The target is the cyclic nucleotide-binding domain-containing protein from Bacteria.

Target sequence: MSELARIETVVFLQSVDVFSYCKAEEVLRIAAIAQERSVAAGEKIYSANEPAEAMFCVVRGSVKVEPGNGETKIVGPLATFGGVDILRSRLRTTSATAETDTLLLAIESDDLFDLLSNNIEIVKALFRHLIERFQHE

Starting binder, a nanobody, with residues numbered sequentially along the chain: QVQLVESGGGLVQAGGSLRLSCAASGFTFPPSVMAWYRQAPGKEREWVAAIAVRNGYTKYADSVKGRFTISRDNAKNTVYLQMNSLKPEDTAVYYCYVLAGRIYWGQGTQVTVSA

A model of the two together, with the target as the first chain:
């Protein structure tokens, strides 16, 4: 059973970091391919070296992301994880585990790429976000 | 250099209120998400509340809904947590969290709620 109503999903996704430059109609299309996933505290979401098949937005709860040689990160609501792997290497470079009971929105990589291929304005919005991220790095 | 400085913690009786602040400085561009986490002794750090900087959208953990309010002051780059109707279960170190390309943490401020 879905915890989020369709309208709540759109409002939430408009506020998610990486989608912040998307227009409302573009967010509607992203919401249409997003699937809820509930994970229990301590449950592994993915492990390093697995195929990278989805990116995730945190709706509620928190996720620990453990890069091999890097800093462990805690990802919480309005933030995303796992997206770099599907764009860069198609293999997970990190492991992700729910810290607490967590609700995610999953966006499968095939669905995302299909959406992007038909919607240049979403691609532009994601690029604007990435450019801003590099400037903070 | 990015700095996050929390303040406003302390000891309070159950039913009381506290207001936490986190002053953020050293960012080249504004943060995108600001949030509060907390960690009670012997427990994992847990998310409490988050606010999207761009549009003011807020989310709360179920355990604090209706009692806590997250807000921010754009001009001062400061995020607040107004905590009302405090319970002993709210006792924890509260951490400021800022997403600005990378994740930044404050050093934490202790909140203790006595019965």
């Amino acid at each position: 059973m879905s915890e989020l109503a369709r309208i709540e999903t759109v409002v939430f996704l408009q506020s998610v970091d990486v989608f912040s430059y998307c227009k409302a109609e573009e967010v509607l299309r992203i919401a249409a391919i997003a699937q809820e996933r509930s994970v229990a505290a301590g449950e592994k979401i993915y492990s390093a070296n697995e195929p990278a098949e989805a990116m995730f937005c945190v709706v509620r709860g928190s996720v620990k992301v453990e890069p091999g040689n890097g800093e462990t990160k805690i990802v919480g609501p309005l933030a995303t994880f796992g997206g770099v792997d599907i764009l860069r290497s198609r293999l997970r470079t990190t492991s992700a585990t729910a810290e607490t009971d967590t609700l995610l929105l999953a966006i499968e990589s095939d669905d995302l790429f299909d959406l992007l291929s038909n919607n240049i304005e979403i691609v532009k919005a994601l690029f604007r976000h990435l450019i801003e991220r590099f400037q903070h790095e | 250099q990015v700095q996050l400085v929390e303040s406003g913690g302390g000891l309070v009786q159950a039913g009381g209120s506290l207001r936490l602040s986190c002053a953020a400085s050293g960012f080249t561009f504004p943060p995108s998400v600001m949030a509060w986490y907390r960690q009670a002794p012997g427990k994992e750090r847990e998310w409490v509340a988050a606010i999207a900087v761009r549009n003011g959208y807020t989310k709360y953990a179920d355990s604090v809904k209706g009692r806590f309010t997250i807000s921010r002051d754009n001009a001062k780059n400061t995020v607040y947590l107004q905590m009302n109707s405090l319970k002993p279960e709210d006792t924890a170190v509260y951490y400021c969290y800022v997403l600005a390309g990378r994740i930044y943490w404050g050093q934490g401020t202790q909140v203790t709620v006595s019965a």

No experiment stands behind what follows: the structures and the effects on binding are all computational predictions.

## Trial 1: glutamine in place of Tyr57

Tyr57 sits in CDR2 of the binder. In the starting design, which serves as the first baseline, its ring lies against Val11, Phe12, Ser15 and Leu78 of the target, a mostly greasy patch. The swap replaces the ring with a shorter, polar amide.

The variant ranks far lower, and the baseline keeps Tyr57. The model no longer places the binder with any confidence, so no new contacts can be read. A likely reason is that glutamine offers too little hydrophobic surface to this patch.

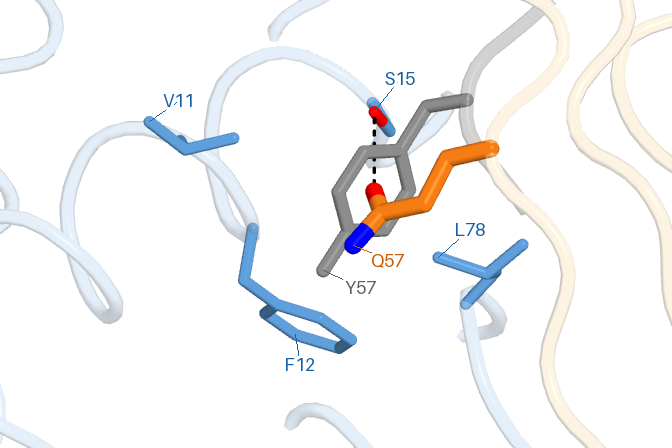
Glutamine (orange) in place of Tyr57 (gray), with the target's Val11, Phe12, Ser15 and Leu78 in blue. Dashes in these pictures mark polar contacts in a single prediction; the text counts only contacts that most of the models share.

## Trial 2: proline in place of Ala100

Ala100 is a CDR3 residue with no lasting contact to the target in the baseline. The swap changes the loop itself more than any side-chain contact, because proline's ring closes back onto the backbone.

The prediction puts this variant far behind, and Ala100 stays. Again the model settles on no trustworthy placement. Since the original side chain does little at the interface, the trouble probably lies in the rigidity that proline brings to the loop.

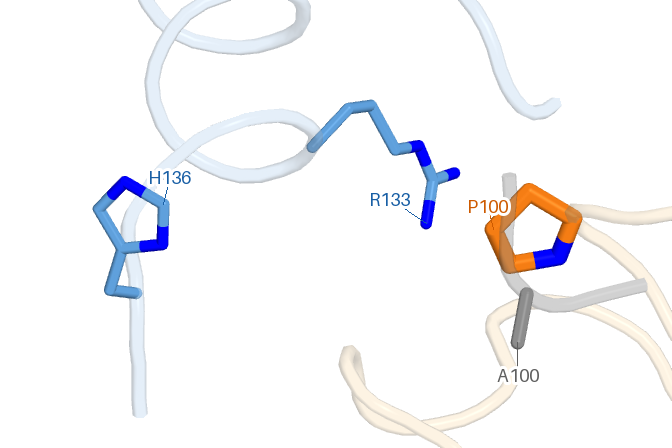
Proline in place of Ala100, near the target's Arg133 and His136.

## Trial 3: arginine in place of Tyr57

This swap returns to CDR2 and the same ring, which still rests on the target's Val11, Phe12, Ser15 and Leu78. Arginine is long enough to span the patch, but it carries a positive charge.

By the score the variant is far inferior, so tyrosine remains in the baseline. No reliable pose emerges, and the fate of the individual contacts is unknown. Burying a charge against mainly hydrophobic side chains is costly, which may explain the result.

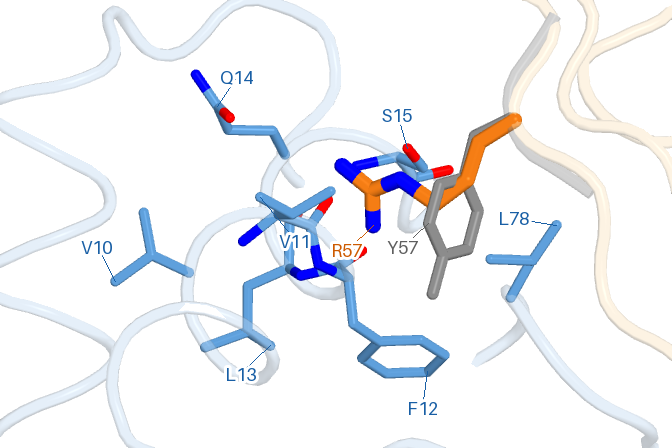
Arginine in place of Tyr57, laid onto the earlier design's pose, around the target's Val11, Phe12, Ser15 and Leu78.

## Trial 4: glycine in place of Arg54

Arg54, also in CDR2, lays its long side chain against the target's Tyr21. Glycine removes that side chain entirely.

The swap is predicted to destabilize the complex, plainly though not as severely as the earlier ones, and Arg54 is retained. The model still places the binder, but residue 54 now has no lasting contact with the target. The lost reach toward Tyr21 is the simplest explanation.

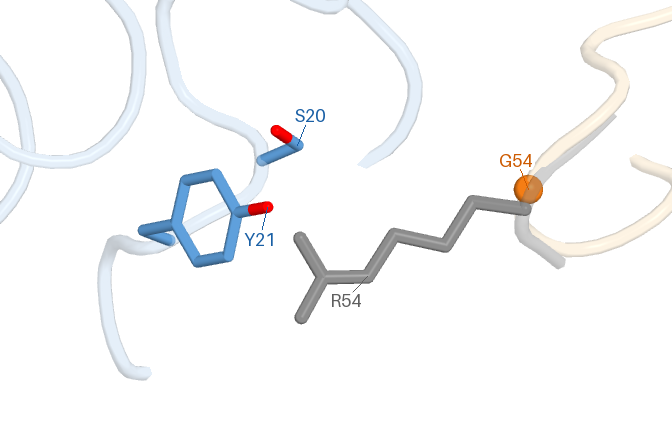
Glycine in place of Arg54, beside the target's Ser20 and Tyr21.

## Trial 5: aspartate in place of Tyr57

Here the CDR2 ring that covers the target's Val11, Phe12, Ser15 and Leu78 gives way to a short side chain with a negative charge.

The variant comes out far behind in the prediction, and the baseline is unchanged. Its pose cannot be trusted, so no replacement contacts can be described. Aspartate is both small and charged, and either property would suit a largely hydrophobic patch poorly.

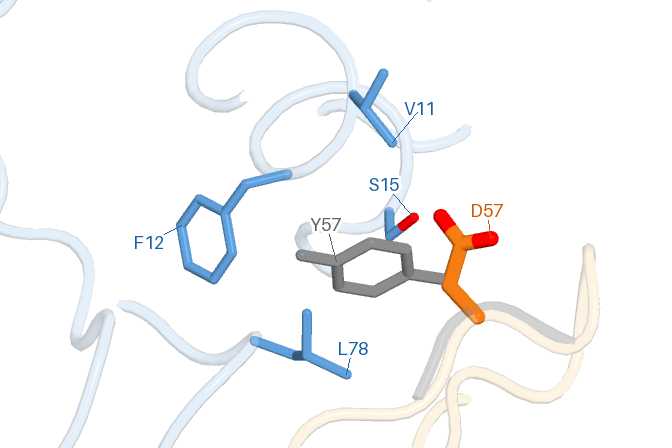
Aspartate in place of Tyr57, laid onto the earlier design's pose, with the target's Val11, Phe12, Ser15 and Leu78.

## Trial 6: serine in place of Arg54

Arg54 is tested again, this time against a small polar residue. The baseline's arginine rests on the target's Tyr21; serine keeps some polarity but gives up the length and the positive charge.

Serine ranks lower, by a plain margin, so arginine is kept. The new side chain only grazes the target's Ser20 and no longer reaches Tyr21. As with glycine, the shortfall seems to be one of reach, although the loss of charge could also contribute.

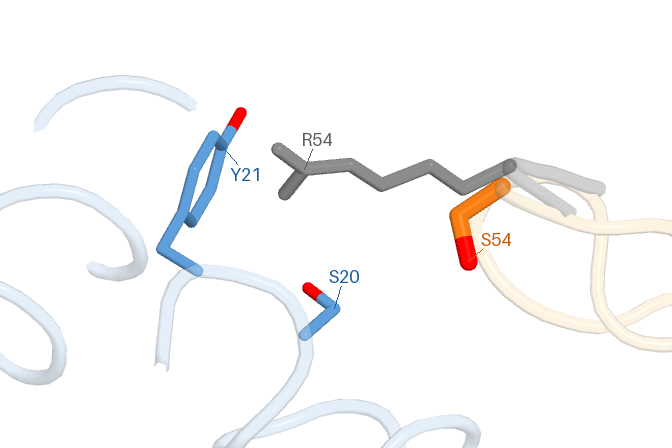
Serine in place of Arg54, beside the target's Ser20 and Tyr21.

## Trial 7: glutamine in place of Phe29 and glutamine in place of Gly101

Two swaps are made together. Phe29, in CDR1, lies against the target's His136 and also hydrogen-bonds to it through its own backbone. Gly101, in CDR3, makes only a slight contact with the target's Arg133.

The pair is superior by the score, a plain gain, and both glutamines enter the baseline. Gln29 now rests on the target's Arg133 and Gln135, and its side chain hydrogen-bonds to the backbone of Gln135. Gln101 reaches Phe134. Polar side chains plausibly suit this polar, charged end of the target, but the trial cannot say which swap matters more.

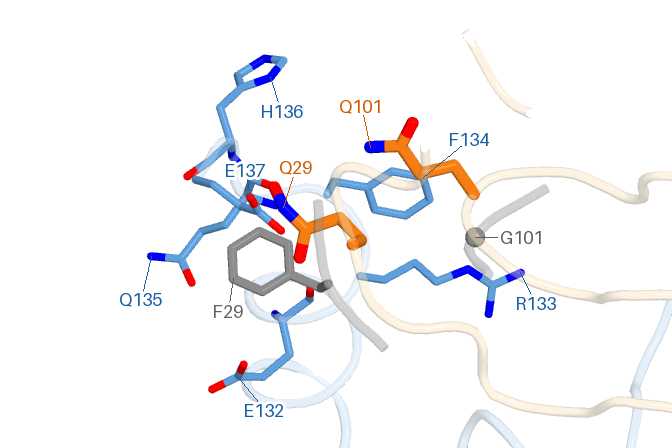
Glutamine in place of Phe29 and of Gly101, near the target's Arg133, Phe134, Gln135 and His136.

## Trial 8: tyrosine in place of Lys59

Lys59 lies in CDR2, close to Tyr57, and its side chain runs along the target's Phe12 and Val59. The swap puts a second aromatic ring next to the first.

It is predicted to destabilize the complex strongly, and Lys59 stays. Tyr59 does make contacts, with the target's Phe12, Ser15 and Leu78, but Tyr57 loses its hold on those same three residues. Tyr37 gains a hydrogen bond to the backbone of the target's Gly76, and Ala52 gains contact with Ser15, without rescuing the ranking. The new ring appears to compete with Tyr57 for one patch.

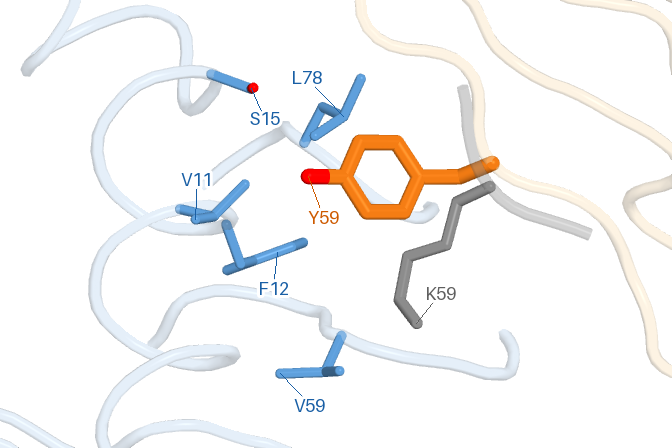
Tyrosine in place of Lys59, around the target's Phe12, Ser15, Val59 and Leu78.

## Trial 9: histidine in place of Tyr97

Tyr97, in CDR3, uses its side chain to hydrogen-bond to the backbone of the target's Ile74. Histidine is smaller but also has a ring that can form hydrogen bonds.

The variant comes out plainly ahead in the prediction, and His97 joins the baseline. The hydrogen bond to Ile74 is preserved, while Ile103 elsewhere in the loop loses its contact with the target's Lys73. Histidine's ability to keep the bond explains why the swap is tolerated; the contacts do not show why it ranks higher.

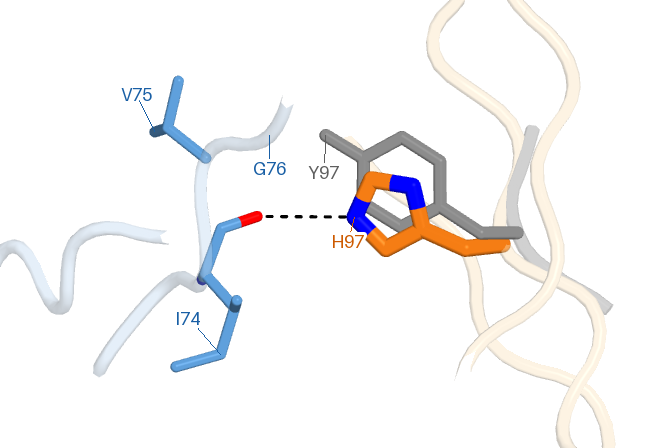
Histidine in place of Tyr97, along the target's Ile74, Val75 and Gly76.

## Trial 10: tryptophan in place of Tyr57 and asparagine in place of Ala100

This trial pairs a CDR2 swap with one in CDR3. Tyr57 still covers the target's Val11, Phe12, Ser15 and Leu78, while Ala100 brushes Arg133. Tryptophan is a larger aromatic residue, and asparagine is larger and more polar than alanine.

Together they rank far lower, and neither is carried forward. The model gives no dependable pose, so the contacts cannot be compared. Added bulk at either site could be to blame, but the two effects cannot be separated here.

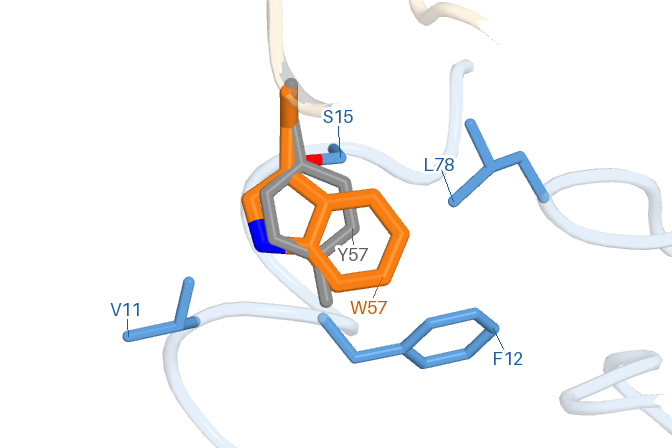
Tryptophan in place of Tyr57, from the variant that also carries asparagine in place of Ala100, with the target's Val11, Phe12, Ser15 and Leu78.

## Trial 11: phenylalanine in place of Tyr57

This is the most conservative of the swaps at position 57. Phenylalanine keeps the aromatic ring that sits on the target's Val11, Phe12, Ser15 and Leu78, and removes only the hydroxyl group.

Even so, the variant is inferior by the score, plainly rather than drastically, and Tyr57 remains. The binder is still placed, and the ring touches the same four target residues. The hydroxyl's polarity therefore probably has some value, though the listed contacts do not reveal how.

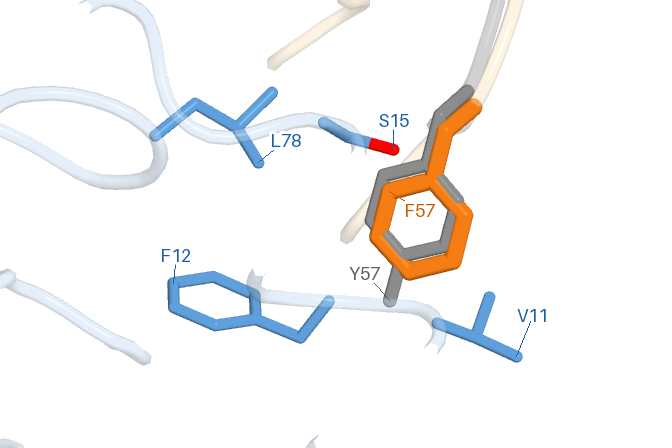
Phenylalanine in place of Tyr57, against the target's Val11, Phe12, Ser15 and Leu78.

## Trial 12: serine in place of Pro30

Pro30 is in CDR1, next to Gln29, but has no lasting contact with the target. Serine is small and polar, and frees the backbone from proline's ring.

The two designs rank about level, so the baseline keeps Pro30. Ser30 makes no lasting contact either. A side chain that stays clear of the target would be expected to have little influence, which fits.

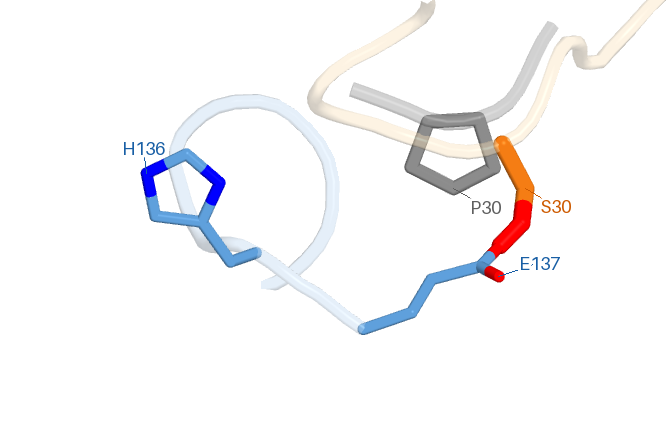
Serine in place of Pro30, near the target's His136 and Glu137.

## Trial 13: glycine in place of Ala52

Ala52 is a small CDR2 residue that lightly touches the target's Ser15 and Leu78. The swap removes just one methyl group.

The variant nevertheless ranks far lower, and Ala52 is retained. Gly52 touches only Leu78, and nearby Arg54 loses the side-chain hydrogen bond it makes to the backbone of Ser20 in the current baseline. The lost contacts look modest for so large a drop; glycine's extra flexibility in the loop may be part of the cause.

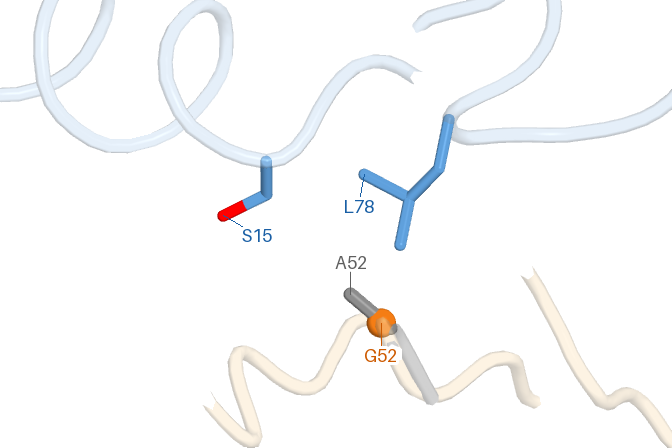
Glycine in place of Ala52, beside the target's Ser15 and Leu78.

## Trial 14: lysine in place of Arg54

In the current baseline, Arg54 lies against the target's Ser20 and Tyr21, and its side chain hydrogen-bonds to the backbone of Ser20. Lysine is likewise long and positively charged.

Neither residue comes out ahead in the prediction, and arginine stays. Lys54 keeps contact with both Ser20 and Tyr21 but lacks the hydrogen bond. Length, perhaps together with positive charge, seems to be enough here, and losing that one bond carries no visible penalty.

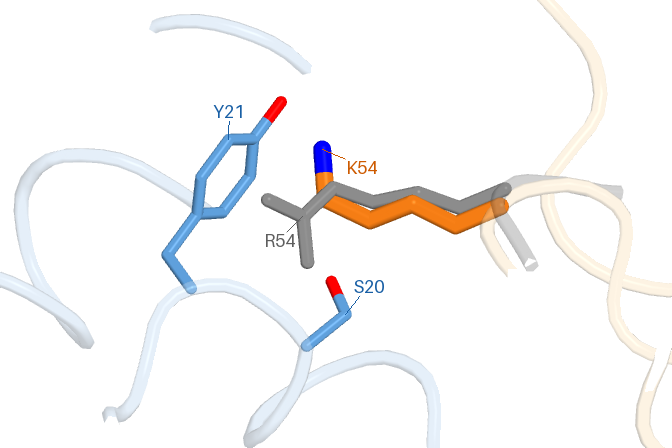
Lysine in place of Arg54, beside the target's Ser20 and Tyr21.

## Trial 15: leucine in place of Gln101

Gln101, the CDR3 residue introduced earlier, only brushes the target's Arg133 and Glu137 in the current baseline. Leucine is of similar size but has no polar group.

The swap is predicted to destabilize the complex by a large margin, so Gln101 is kept. Leu101 still grazes Arg133 but no longer meets Glu137. A hydrophobic side chain is probably a poor match for these charged neighbors, though such light contacts do not fully account for the size of the drop.

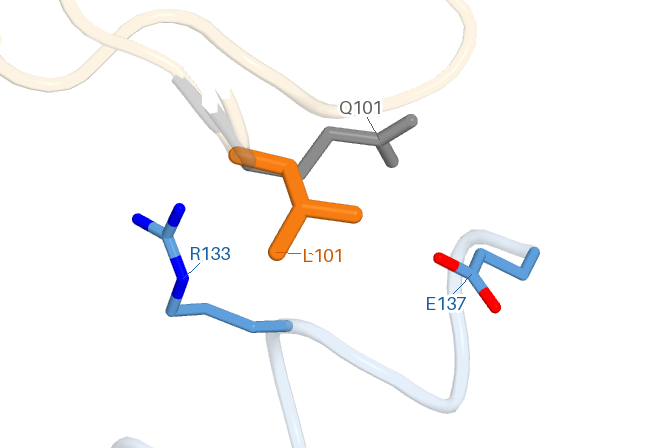
Leucine in place of Gln101, near the target's Arg133 and Glu137.

## Trial 16: glycine in place of Pro30

Position 30 in CDR1 is tried once more. Pro30 still has no lasting contact with the target, and glycine takes away its side chain altogether.

The score barely separates the variant from the baseline, which again keeps proline. Gly30 makes no lasting contact. With both serine and glycine tolerated, the side chain at this position appears to matter little.

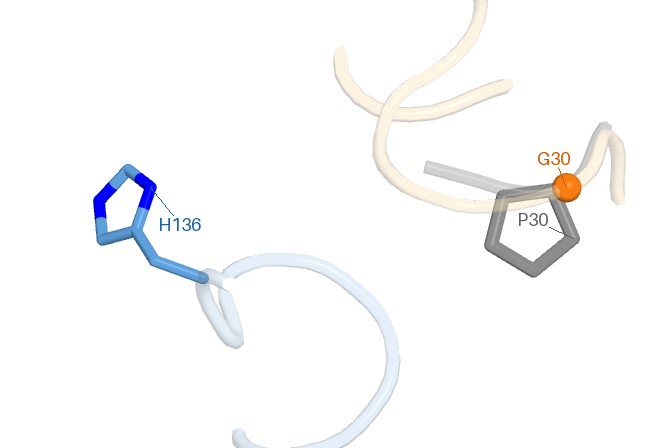
Glycine in place of Pro30, near the target's His136.

## Trial 17: serine in place of Asn55

Asn55, in CDR2, hydrogen-bonds to the target's Ser15. Serine is smaller but can also form hydrogen bonds.

The variant ranks level with the baseline, and Asn55 is not replaced. Ser55 retains the bond to Ser15, which plausibly explains the even result. Away from the swap, Gln29 gains a side-chain hydrogen bond to the backbone of the target's Gln135, with no visible benefit to the ranking.

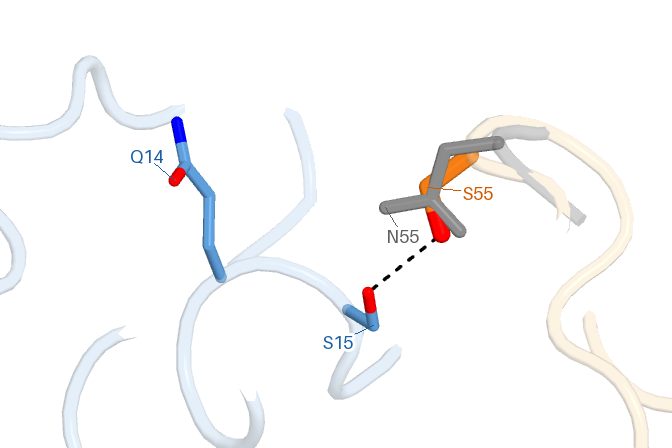
Serine in place of Asn55, beside the target's Gln14 and Ser15.

## Trial 18: tryptophan in place of His97

His97, in CDR3, hydrogen-bonds through its side chain to the backbone of the target's Ile74. Tryptophan brings a much larger aromatic surface and can still form a hydrogen bond.

This swap is predicted to stabilize the complex, with a plain gain, and Trp97 enters the baseline. The bond to Ile74 persists, and Gln29 gains one to the backbone of Gln135. That second bond brought no advantage in the previous trial, so it is a weak explanation. Tryptophan's larger hydrophobic surface may help, but no new contact at position 97 confirms this.

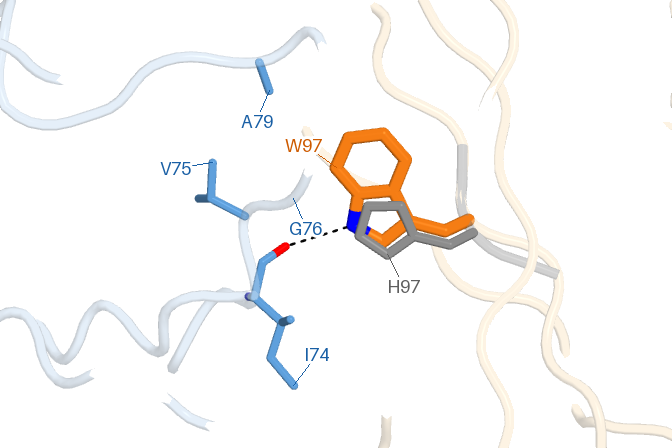
Tryptophan in place of His97, along the target's Ile74, Val75, Gly76 and Ala79.

## Overall best design and what the target wants

The overall best design is the baseline after the last trial. It carries glutamine in place of Phe29, tryptophan in place of Tyr97 and glutamine in place of Gly101, and it ranks far higher than the starting design.

Final binder: QVQLVESGGGLVQAGGSLRLSCAASGFTQPPSVMAWYRQAPGKEREWVAAIAVRNGYTKYADSVKGRFTISRDNAKNTVYLQMNSLKPEDTAVYYCWVLAQRIYWGQGTQVTVSA

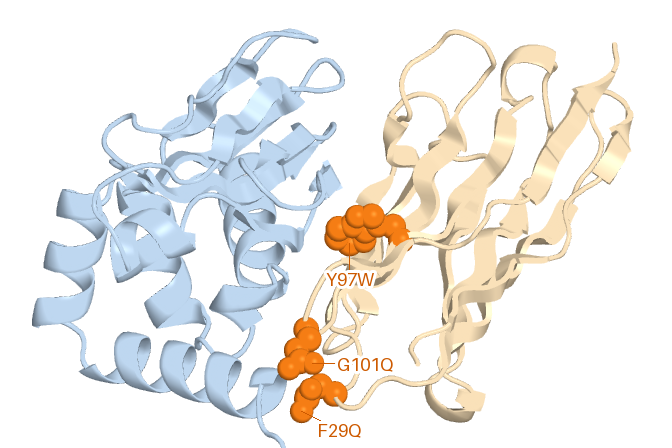
The whole final complex, with the target in pale blue, the binder in pale orange and the side chains that differ from the start as orange spheres.

The predictions favor a binder that keeps tyrosine at position 57, against the target's Val11, Phe12, Ser15 and Leu78. Glutamine, arginine and aspartate all fare far worse there, and phenylalanine falls short by less. Tryptophan was tried only alongside asparagine at position 100, so its own effect is unknown. Around this ring, lysine is preferred to tyrosine at position 59, and alanine to glycine at position 52.

Position 54 calls for a long, positively charged side chain that reaches Ser20 and Tyr21: arginine and lysine rank alike, while glycine and serine rank lower. Position 55 accepts asparagine or serine, both of which hydrogen-bond to Ser15. Position 30 tolerates proline, serine or glycine.

In CDR3, position 97 favors a ring that can hydrogen-bond to the backbone of Ile74, with tryptophan ranking above histidine and histidine above tyrosine. Position 101 favors glutamine over leucine, near Arg133, Phe134 and His136. The gain from glutamine at positions 29 and 101 belongs to the pair, since neither was tested alone against the starting residue. Proline at position 100 is best avoided.

Ser32, Tyr37, Trp47 and Trp105 also contact the target in the final model, but they were never varied, so their importance remains open. The same holds for Glu44, whose negative charge sits close to the target's Glu99.